This site poses a problem of covering greasy helical surfaces while accommodating the polar and charged groups scattered among them. The target is a bacterial mobilisation domain-containing protein from Helicobacter, and the binder is a 64-residue, two-helix miniprotein.

Target: MRLKNPQPYRKSKLKNGGRRMVFVLEAKSAQTLKRLSSENKTSMTKLLEAMILEHEKPSDSQNKWLKKSIALMQEHKNLYMGLNATFSNLNQIARHLNMNAFAGDGIHEALLIEIQTQVQNCTKQIGFLRILVLKNMALLGNKMPRRRS

Starting binder: MSRRERRIADLAGDLGGLYQEYQRLIEDFDRARSGRDRRRAAEAEWPVLERMDRTLRRLSRALR

A model of the two together, with the target as the first chain:
Amino acid sequence: MRLKNPQPYRKSKLKNGGRRMVFVLEAKSAQTLKRLSSENKTSMTKLLEAMILEHEKPSDSQNKWLKKSIALMQEHKNLYMGLNATFSNLNQIARHLNMNAFAGDGIHEALLIEIQTQVQNCTKQIGFLRILVLKNMALLGNKMPRRRS
Amino acid sequence: MSRRERRIADLAGDLGGLYQEYQRLIEDFDRARSGRDRRRAAEAEWPVLERMDRTLRRLSRALR
């Protein structure tokens, strides 16, 4: 078998430190890439490079959206991490109650006060997280009811 | 174990399960690469947080 018009492979040493990479694309994606390459009269490689660079440098609105989303995610994480100790304590209490079926009264007054404190802290933190979820949903799309005016 | 103690333990266990579900949703939100996927993850958080709030109120009543 011989090729009548083989691709030039002289550029195996890539300019500017480029890298040879191999991908397997889903059939729809491969077909779309080939079609767009034809329509734009450019190589599939050049088209992929352009798409990567466009994604890396988002528009002003996408950049604003991305920055706000990151800030809200960090706020979520901070509140979520504050809940770890509370839920760990509640789980430990639940295990203690289940294990201590035959040991007298079961719940001491000091333990009840501790549980009440953890429940109050959790309720407050859950309230803040619900507000953050509403802010995230409004930022990311219009799935929430519109404001009244 | 008393009825009250069993109720408190059950509600605390329910909160633990909801918290684990919430942890998975935060990981999905953090891992999302598109606005659509982030929105989907955020939308899933709301009913979980509502159930946690409801369960906390029931636990508060059981503690009185």
């Amino acid at each position: 078998m011989r090729l009548k018009n083989p691709q030039p492979y002289r550029k195996s040493k890539l300019k500017n430190g480029g890298r040879r990479m191999v991908f397997v694309l889903e059939a729809k994606s491969a077909q779309t890439l080939k079609r767009l390459s034809s329509e734009n009269k450019t190589s599939m490689t050049k088209l992929l490079e352009a798409m990567i660079l466009e994604h890396e440098k988002p528009s002003d609105s996408q950049n604003k959206w991305l920055k706000k989303s990151i800030a809200l995610m960090q706020e979520h994480k901070n509140l979520y991490m504050g809940l770890n100790a509370t839920f760990s304590n509640l789980n430990q209490i639940a295990r203690h109650l289940n294990m201590n079926a035959f040991a007298g009264d079961g719940i001491h007054e000091a333990l009840l006060i501790e549980i009440q404190t953890q429940v109050q802290n959790c309720t407050k933190q859950i309230g803040f997280l619900r507000i953050l979820v509403l802010k995230n949903m409004a930022l990311l799309g219009n799935k929430m009811p519109r404001r009244r005016s | 174990m008393s009825r009250r103690e069993r109720r408190i333990a059950d509600l605390a266990g329910d909160l633990g399960g909801l918290y684990q579900e919430y942890q998975r949703l935060i990981e999905d939100f953090d891992r999302a690469r598109s606005g659509r996927d982030r929105r989907r993850a955020a939308e899933a958080e709301w009913p979980v947080l509502e159930r946690m709030d409801r369960t906390l109120r029931r636990l508060s009543r059981a503690l009185r």

All structures and binding effects here are predicted by computer, not measured in a laboratory. Each step edits the incumbent, the best binder so far, and is compared with it. Edits come in groups, so explanations are inferences.

## Step 1: Positions 39 and 59

Once Arg39 to Lys and Leu59 to Gly are in the second helix, predicted affinity is lower. Lys39 still rests on target Leu140, but Gly59 loses target Val119. Glycine removes a greasy side chain and favors helices poorly, a plausible double cost. The incumbent stays.

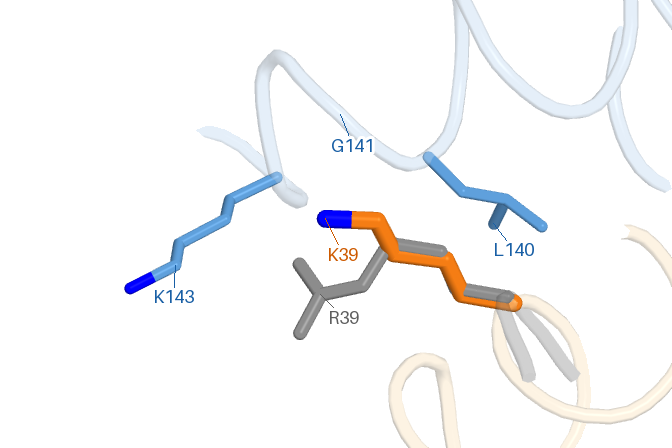
Arg39 to Lys near target Leu140 and Gly141, with the old side chain gray, the new one orange and target residues blue. The close-ups each come from a single predicted structure, whose polar contacts are dashed; only those that persist from model to model count as bonds in the text.

## Step 2: Positions 9 and 43

Per the model, Ala9 to Leu and Glu43 to Val probably boost affinity. In the first helix, Leu9 keeps target Leu97 and reaches Asn98. In the second, Val43 replaces a charge beside target Met137. Either could improve the nonpolar fit, and both are carried forward.

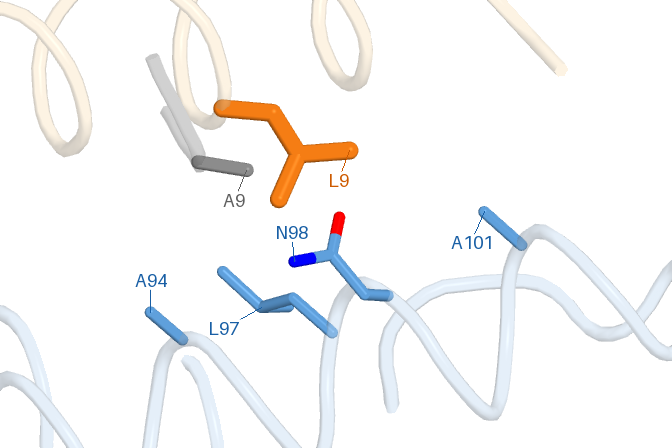
Ala9 to Leu near target Leu97 and Asn98.

## Step 3: Positions 15, 19 and 53

There is reason to expect that Leu15 to Arg, Tyr19 to Lys and Asp53 to Glu make binding much weaker. Arg15 leaves target Phe87, and Lys19 gives up target Tyr80 and Leu83, though it hydrogen-bonds to Asn84 and Ser88. Glu53 preserves the salt bridge to target Arg130, so suspicion falls on the new charges beside an aromatic patch. All are discarded.

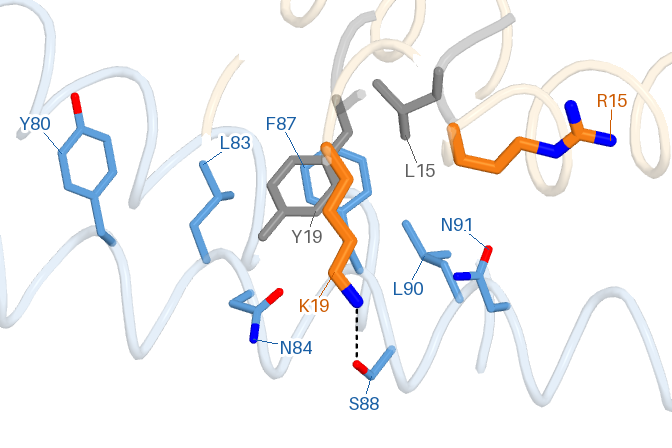
Tyr19 to Lys and Leu15 to Arg near target Asn84 and Phe87.

## Step 4: Positions 5 and 39

With Glu5 to Val and Arg39 to Met, computed affinity is higher. Val5, early in the first helix, trades a hydrogen bond to the backbone of target Ile107 for contact with Leu97. Met39 also surrenders a backbone bond, lying against target Met137 and Leu140. These greasy partners may prefer uncharged neighbors. This becomes the incumbent.

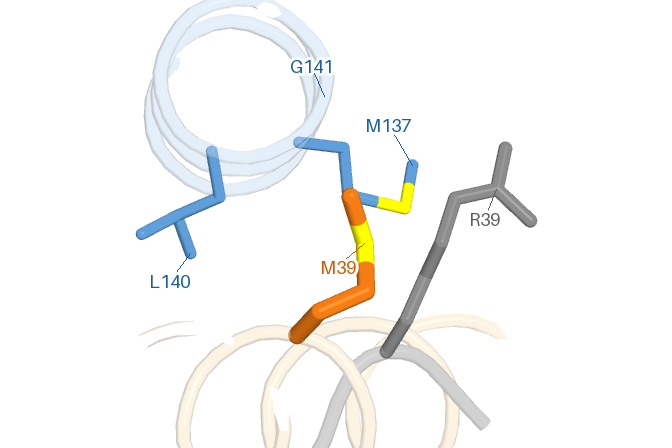
Arg39 to Met near target Met137 and Leu140.

## Step 5: Positions 22, 45 and 49

Per the model, Tyr22 to Pro, Glu45 to Gln and Leu49 to Gln probably lower affinity. Pro22 exchanges target Leu83 and Leu129 for Tyr80 and may distort the first helix. Gln45 loses the hydrogen bond to target His76. Gln49 forms one there, but leaves target Ile126 and puts an amide beside Leu129. None is kept.

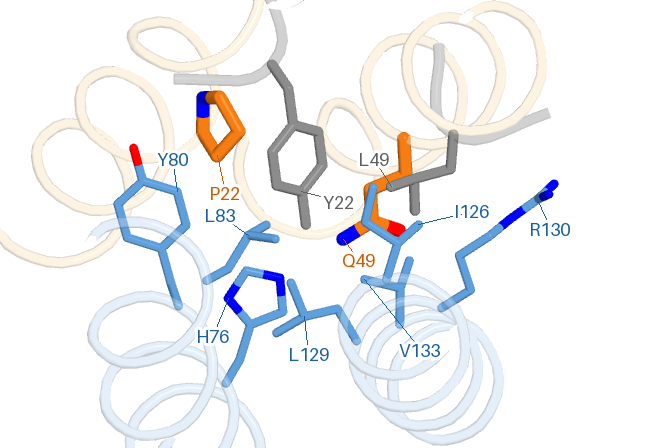
Leu49 to Gln and Tyr22 to Pro near target His76, Tyr80 and Leu129.

## Step 6: Positions 43 and 49

Val43 to Leu and Leu49 to Phe are expected to make binding far weaker. Leu43 reaches target Met137 and Asn142, while Phe49 adds Val133 to its target partners Ile126, Leu129 and Arg130. These gains do not explain the result, though extra bulk may disturb the fit: binder Met39 loses target Met137. The incumbent stands.

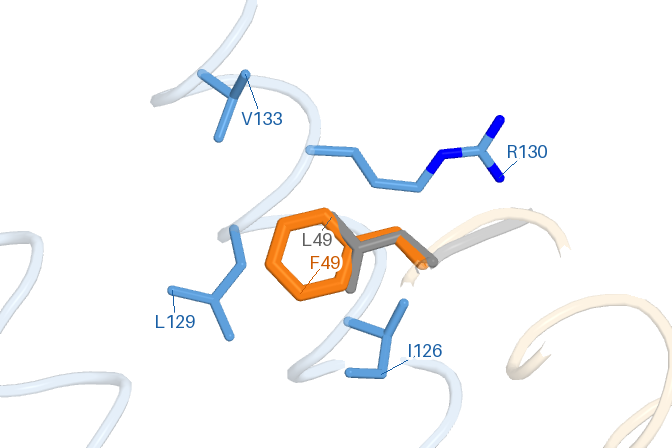
Leu49 to Phe near target Ile126, Leu129, Arg130 and Val133.

## Step 7: Positions 12 and 46

Once Ala12 to Ile and Trp46 to Met are in place, predicted affinity is about the same. Ile12 newly touches target Ala94 and Ile115. Met46 covers target Arg130, Val133 and Leu134 as tryptophan does, suggesting that the ring is dispensable. Neither is adopted.

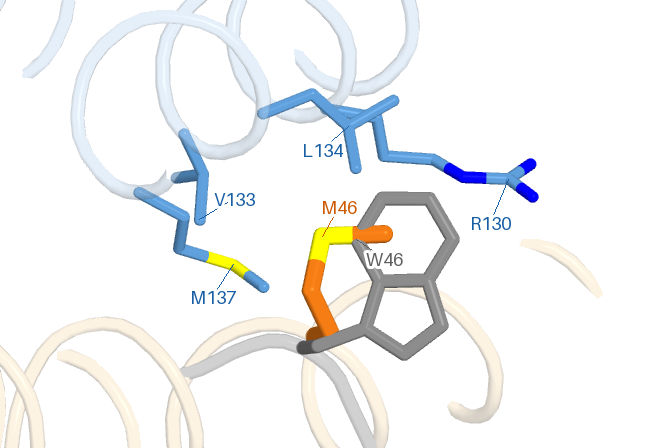
Trp46 to Met near target Arg130, Val133 and Leu134.

## Step 8: Positions 8, 19 and 29

Per the model, Ile8 to Val, Tyr19 to His and Phe29 to Tyr, all in the first helix, probably boost affinity. Val8 adds target Ile115 to Leu112. His19 loses target Leu83 but retains Phe87 and a hydrogen bond to Asn84. Tyr29 keeps target His76 and leaves Asn136. The contacts reveal no clear cause, and all three enter the incumbent.

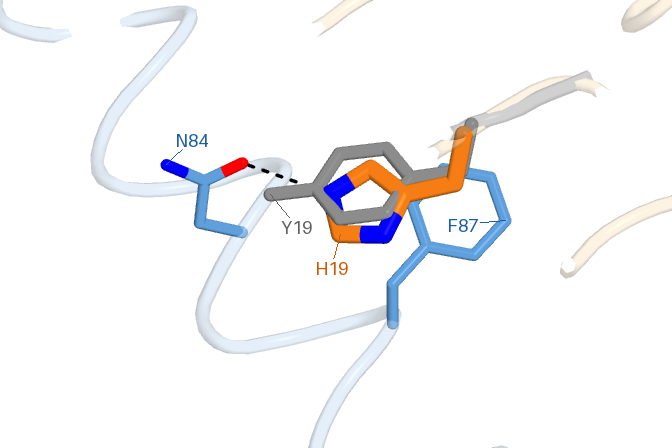
Tyr19 to His near target Asn84 and Phe87, with the old binder laid onto the new pose.

## Step 9: Positions 16, 46 and 50

There is reason to expect that Gly16 to Asn, Trp46 to Met and Glu50 to Arg leave binding essentially unchanged. Asn16 gains a hydrogen bond to target Asn91. Arg50 forfeits the salt bridge to target Arg130, and Met46 holds only Val133 and Leu134. Gains and losses may cancel. The incumbent stays.

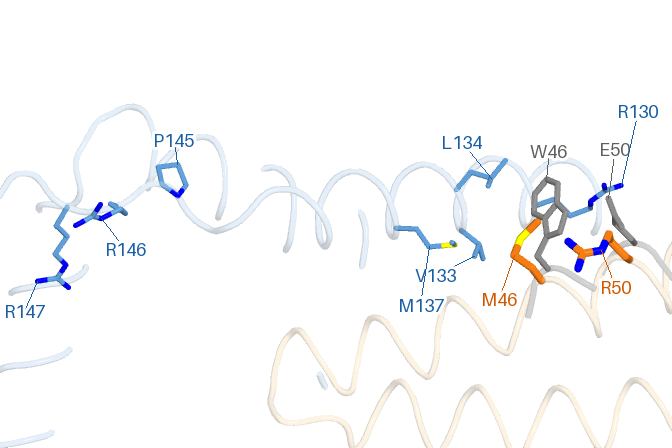
Trp46 to Met and Glu50 to Arg near target Arg130, Val133 and Leu134.

## Step 10: Positions 16, 19 and 42

With Gly16 to Asn, His19 to Lys and Ala42 to Leu, modelled affinity is similar. Asn16 again bonds to target Asn91, and Leu42 spreads across Val133, Asn136 and Met137. Lys19 keeps the bond to target Asn84 but packs less against it, a possible cost masked by the other edits. None is retained.

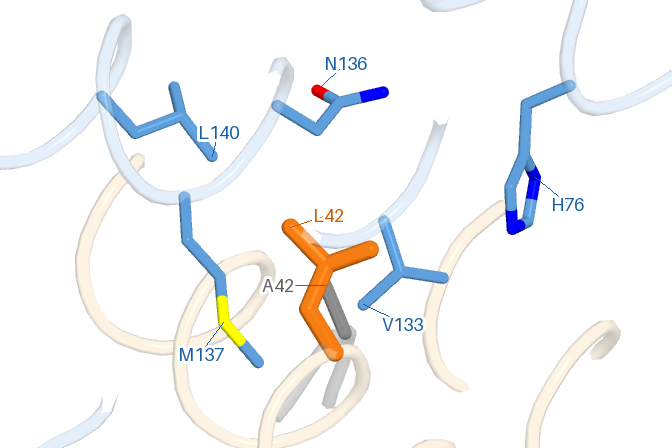
Ala42 to Leu near target Val133, Asn136 and Met137.

## Step 11: Positions 19 and 33

Per the model, His19 to Tyr and Arg33 to Tyr probably do little to affinity. Tyr19 adds target Tyr80 and Leu83 while keeping Phe87 and the bond to Asn84. Tyr33, in the connecting loop, meets target Lys28. Either ring seems adequate at 19, which cautions against crediting histidine for step 8. The incumbent stands.

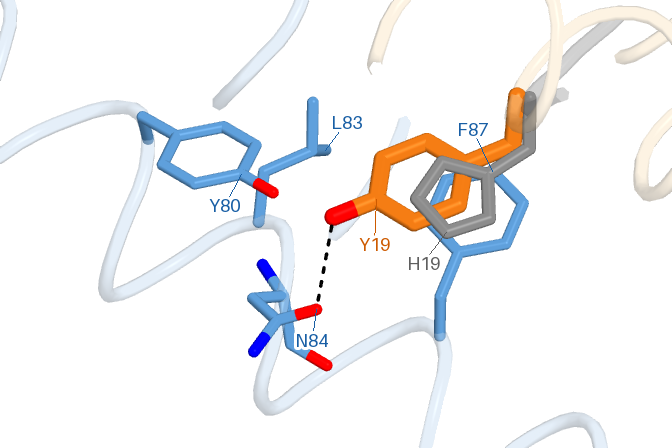
His19 to Tyr near target Tyr80, Leu83, Asn84 and Phe87.

## Step 12: Positions 19 and 45

His19 to Lys and Glu45 to Met are expected to weaken binding. Lys19 has the same partners as in step 10. Met45 touches target His76 and Val133 but loses glutamate's hydrogen bond to that histidine, which nonpolar contact may not repay. Both are dropped.

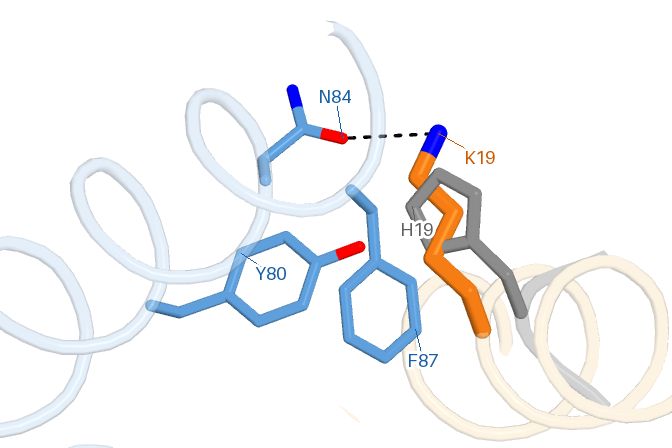
His19 to Lys near target Asn84 and Phe87.

## Step 13: Positions 39 and 59

Once Met39 to Ile and Leu59 to Pro are in the sequence, predicted affinity is lower. Ile39 adds target Trp65, Asn136 and Leu139 to Leu140. Pro59, however, loses target Val119, and binder Leu56 and Leu63 also shed contacts, suggesting that proline unsettles the helix end. The incumbent stays.

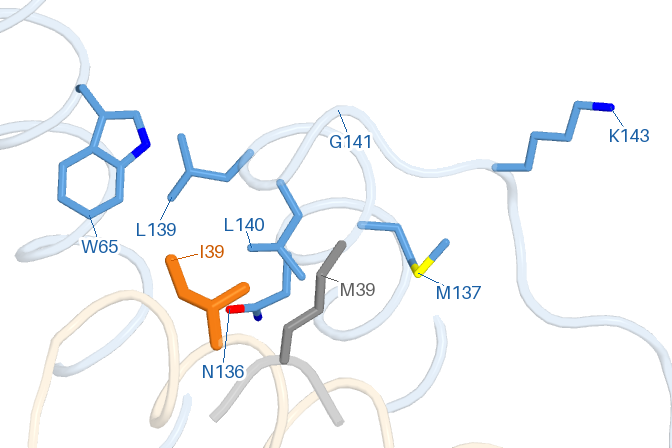
Met39 to Ile near target Trp65, Asn136, Leu139 and Leu140.

## Step 14: Positions 22 and 26

Per the model, Tyr22 to His and Ile26 to Val probably leave affinity much as it is. His22 only grazes target Leu83, where tyrosine packs, while Val26 keeps target Tyr80 and adds His76. This stretch of the first helix seems to tolerate modest trimming. Neither edit is kept.

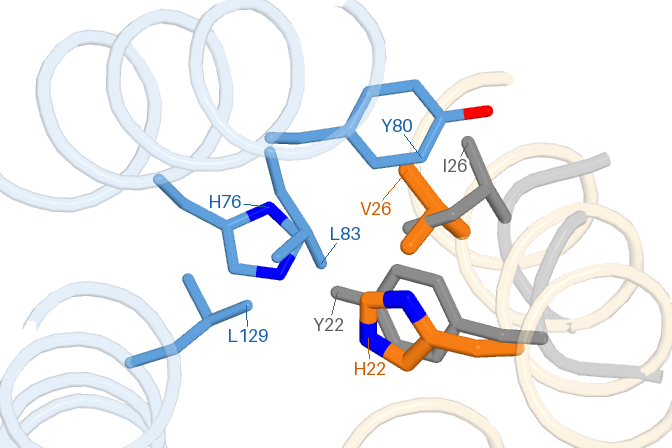
Tyr22 to His and Ile26 to Val near target His76, Tyr80 and Leu83.

## Step 15: Positions 42, 46 and 47

There is reason to expect that Ala42 to Leu, Trp46 to Met and Pro47 to Ala make binding neither stronger nor weaker. Leu42 again covers target Val133, Asn136 and Met137, Met46 retains tryptophan's partners, and position 47 stays clear of the target. Binder Asp53 loses its salt bridge to target Arg130, perhaps offsetting any gain. The incumbent remains.

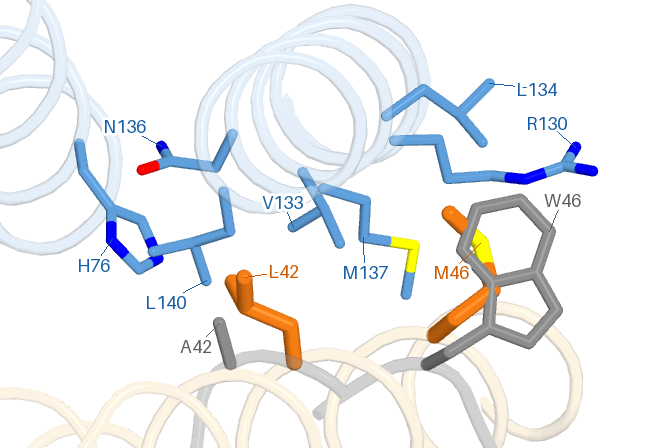
Trp46 to Met and Ala42 to Leu near target Val133, Leu134 and Met137.

## Step 16: Positions 43 and 45

With Val43 to Ile and Glu45 to Leu, computed affinity is lower. Ile43, despite being larger, merely brushes target Met137. Leu45 cannot hydrogen-bond to target His76 and scarcely reaches it. Either loss could matter, and both edits are discarded.

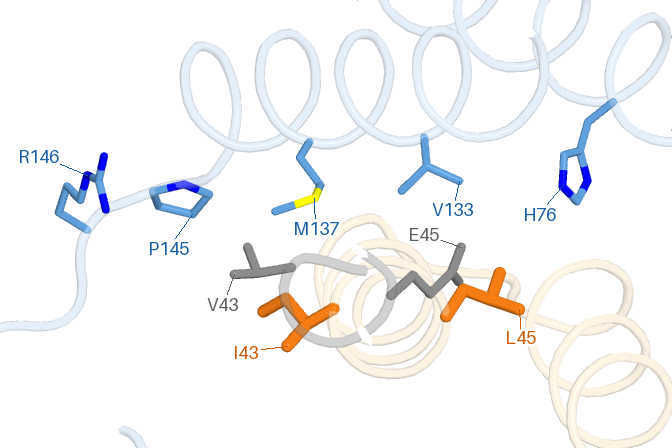
Val43 to Ile and Glu45 to Leu near target Met137 and His76.

## Step 17: Positions 49 and 54

Per the model, Leu49 to Ile and Arg54 to His probably have little effect on affinity. Ile49 keeps target Leu129 but loses Ile126 and Arg130, and neither residue at 54 makes lasting contact. Aliphatic character and size may matter more at 49 than exact contacts. The incumbent stays.

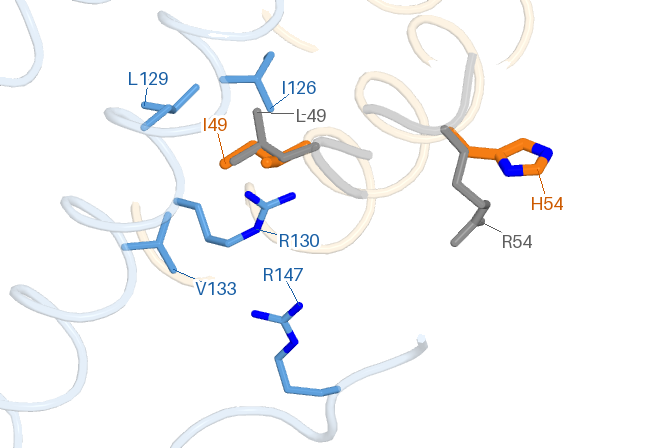
Leu49 to Ile and Arg54 to His, with target Ile126, Leu129 and Arg130.

## What the target wants

The best design is that of step 8, which also carries the edits of steps 2 and 4. It is predicted to bind far better than the start, with a confidently modelled interface.

Final binder: MSRRVRRVLDLAGDLGGLHQEYQRLIEDYDRARSGRDRMRAAVAEWPVLERMDRTLRRLSRALR

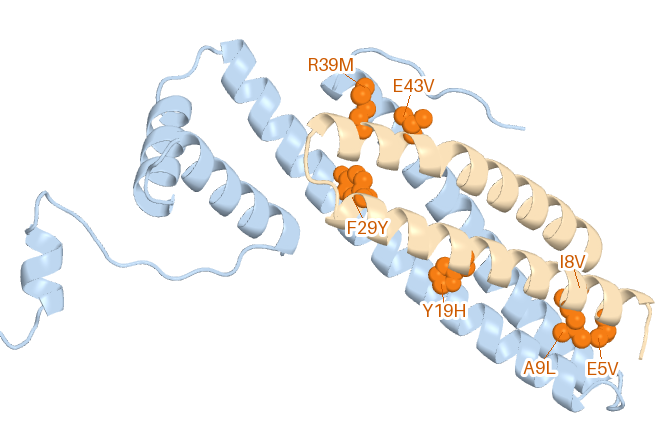
The final complex, with the target pale blue, the binder pale orange and side chains that differ from the start as orange spheres.

The predictions favor aliphatic side chains at binder positions 5, 8 and 9, against target Leu97, Leu112 and Ile115. Around target Phe87, they favor leucine at 15 and a histidine or tyrosine at 19 that also bonds to target Asn84.

Along the second helix, they favor Met39 and a compact Val43 by target Leu140 and Met137, tryptophan or methionine at 46, leucine or isoleucine at 49, and Leu59 on target Val119. Glu45 appears worth preserving for target His76, since every design replacing it ranks lower. Acids at binder 50 and 53 pair with target Arg130, though each bridge can be lost without a net predicted penalty.

With the caveat that no edit is tested alone, the predictions argue against positive charges at 15 and 19 together, larger residues at 43, glutamine or phenylalanine at 49, proline at 22, and glycine or proline at 59.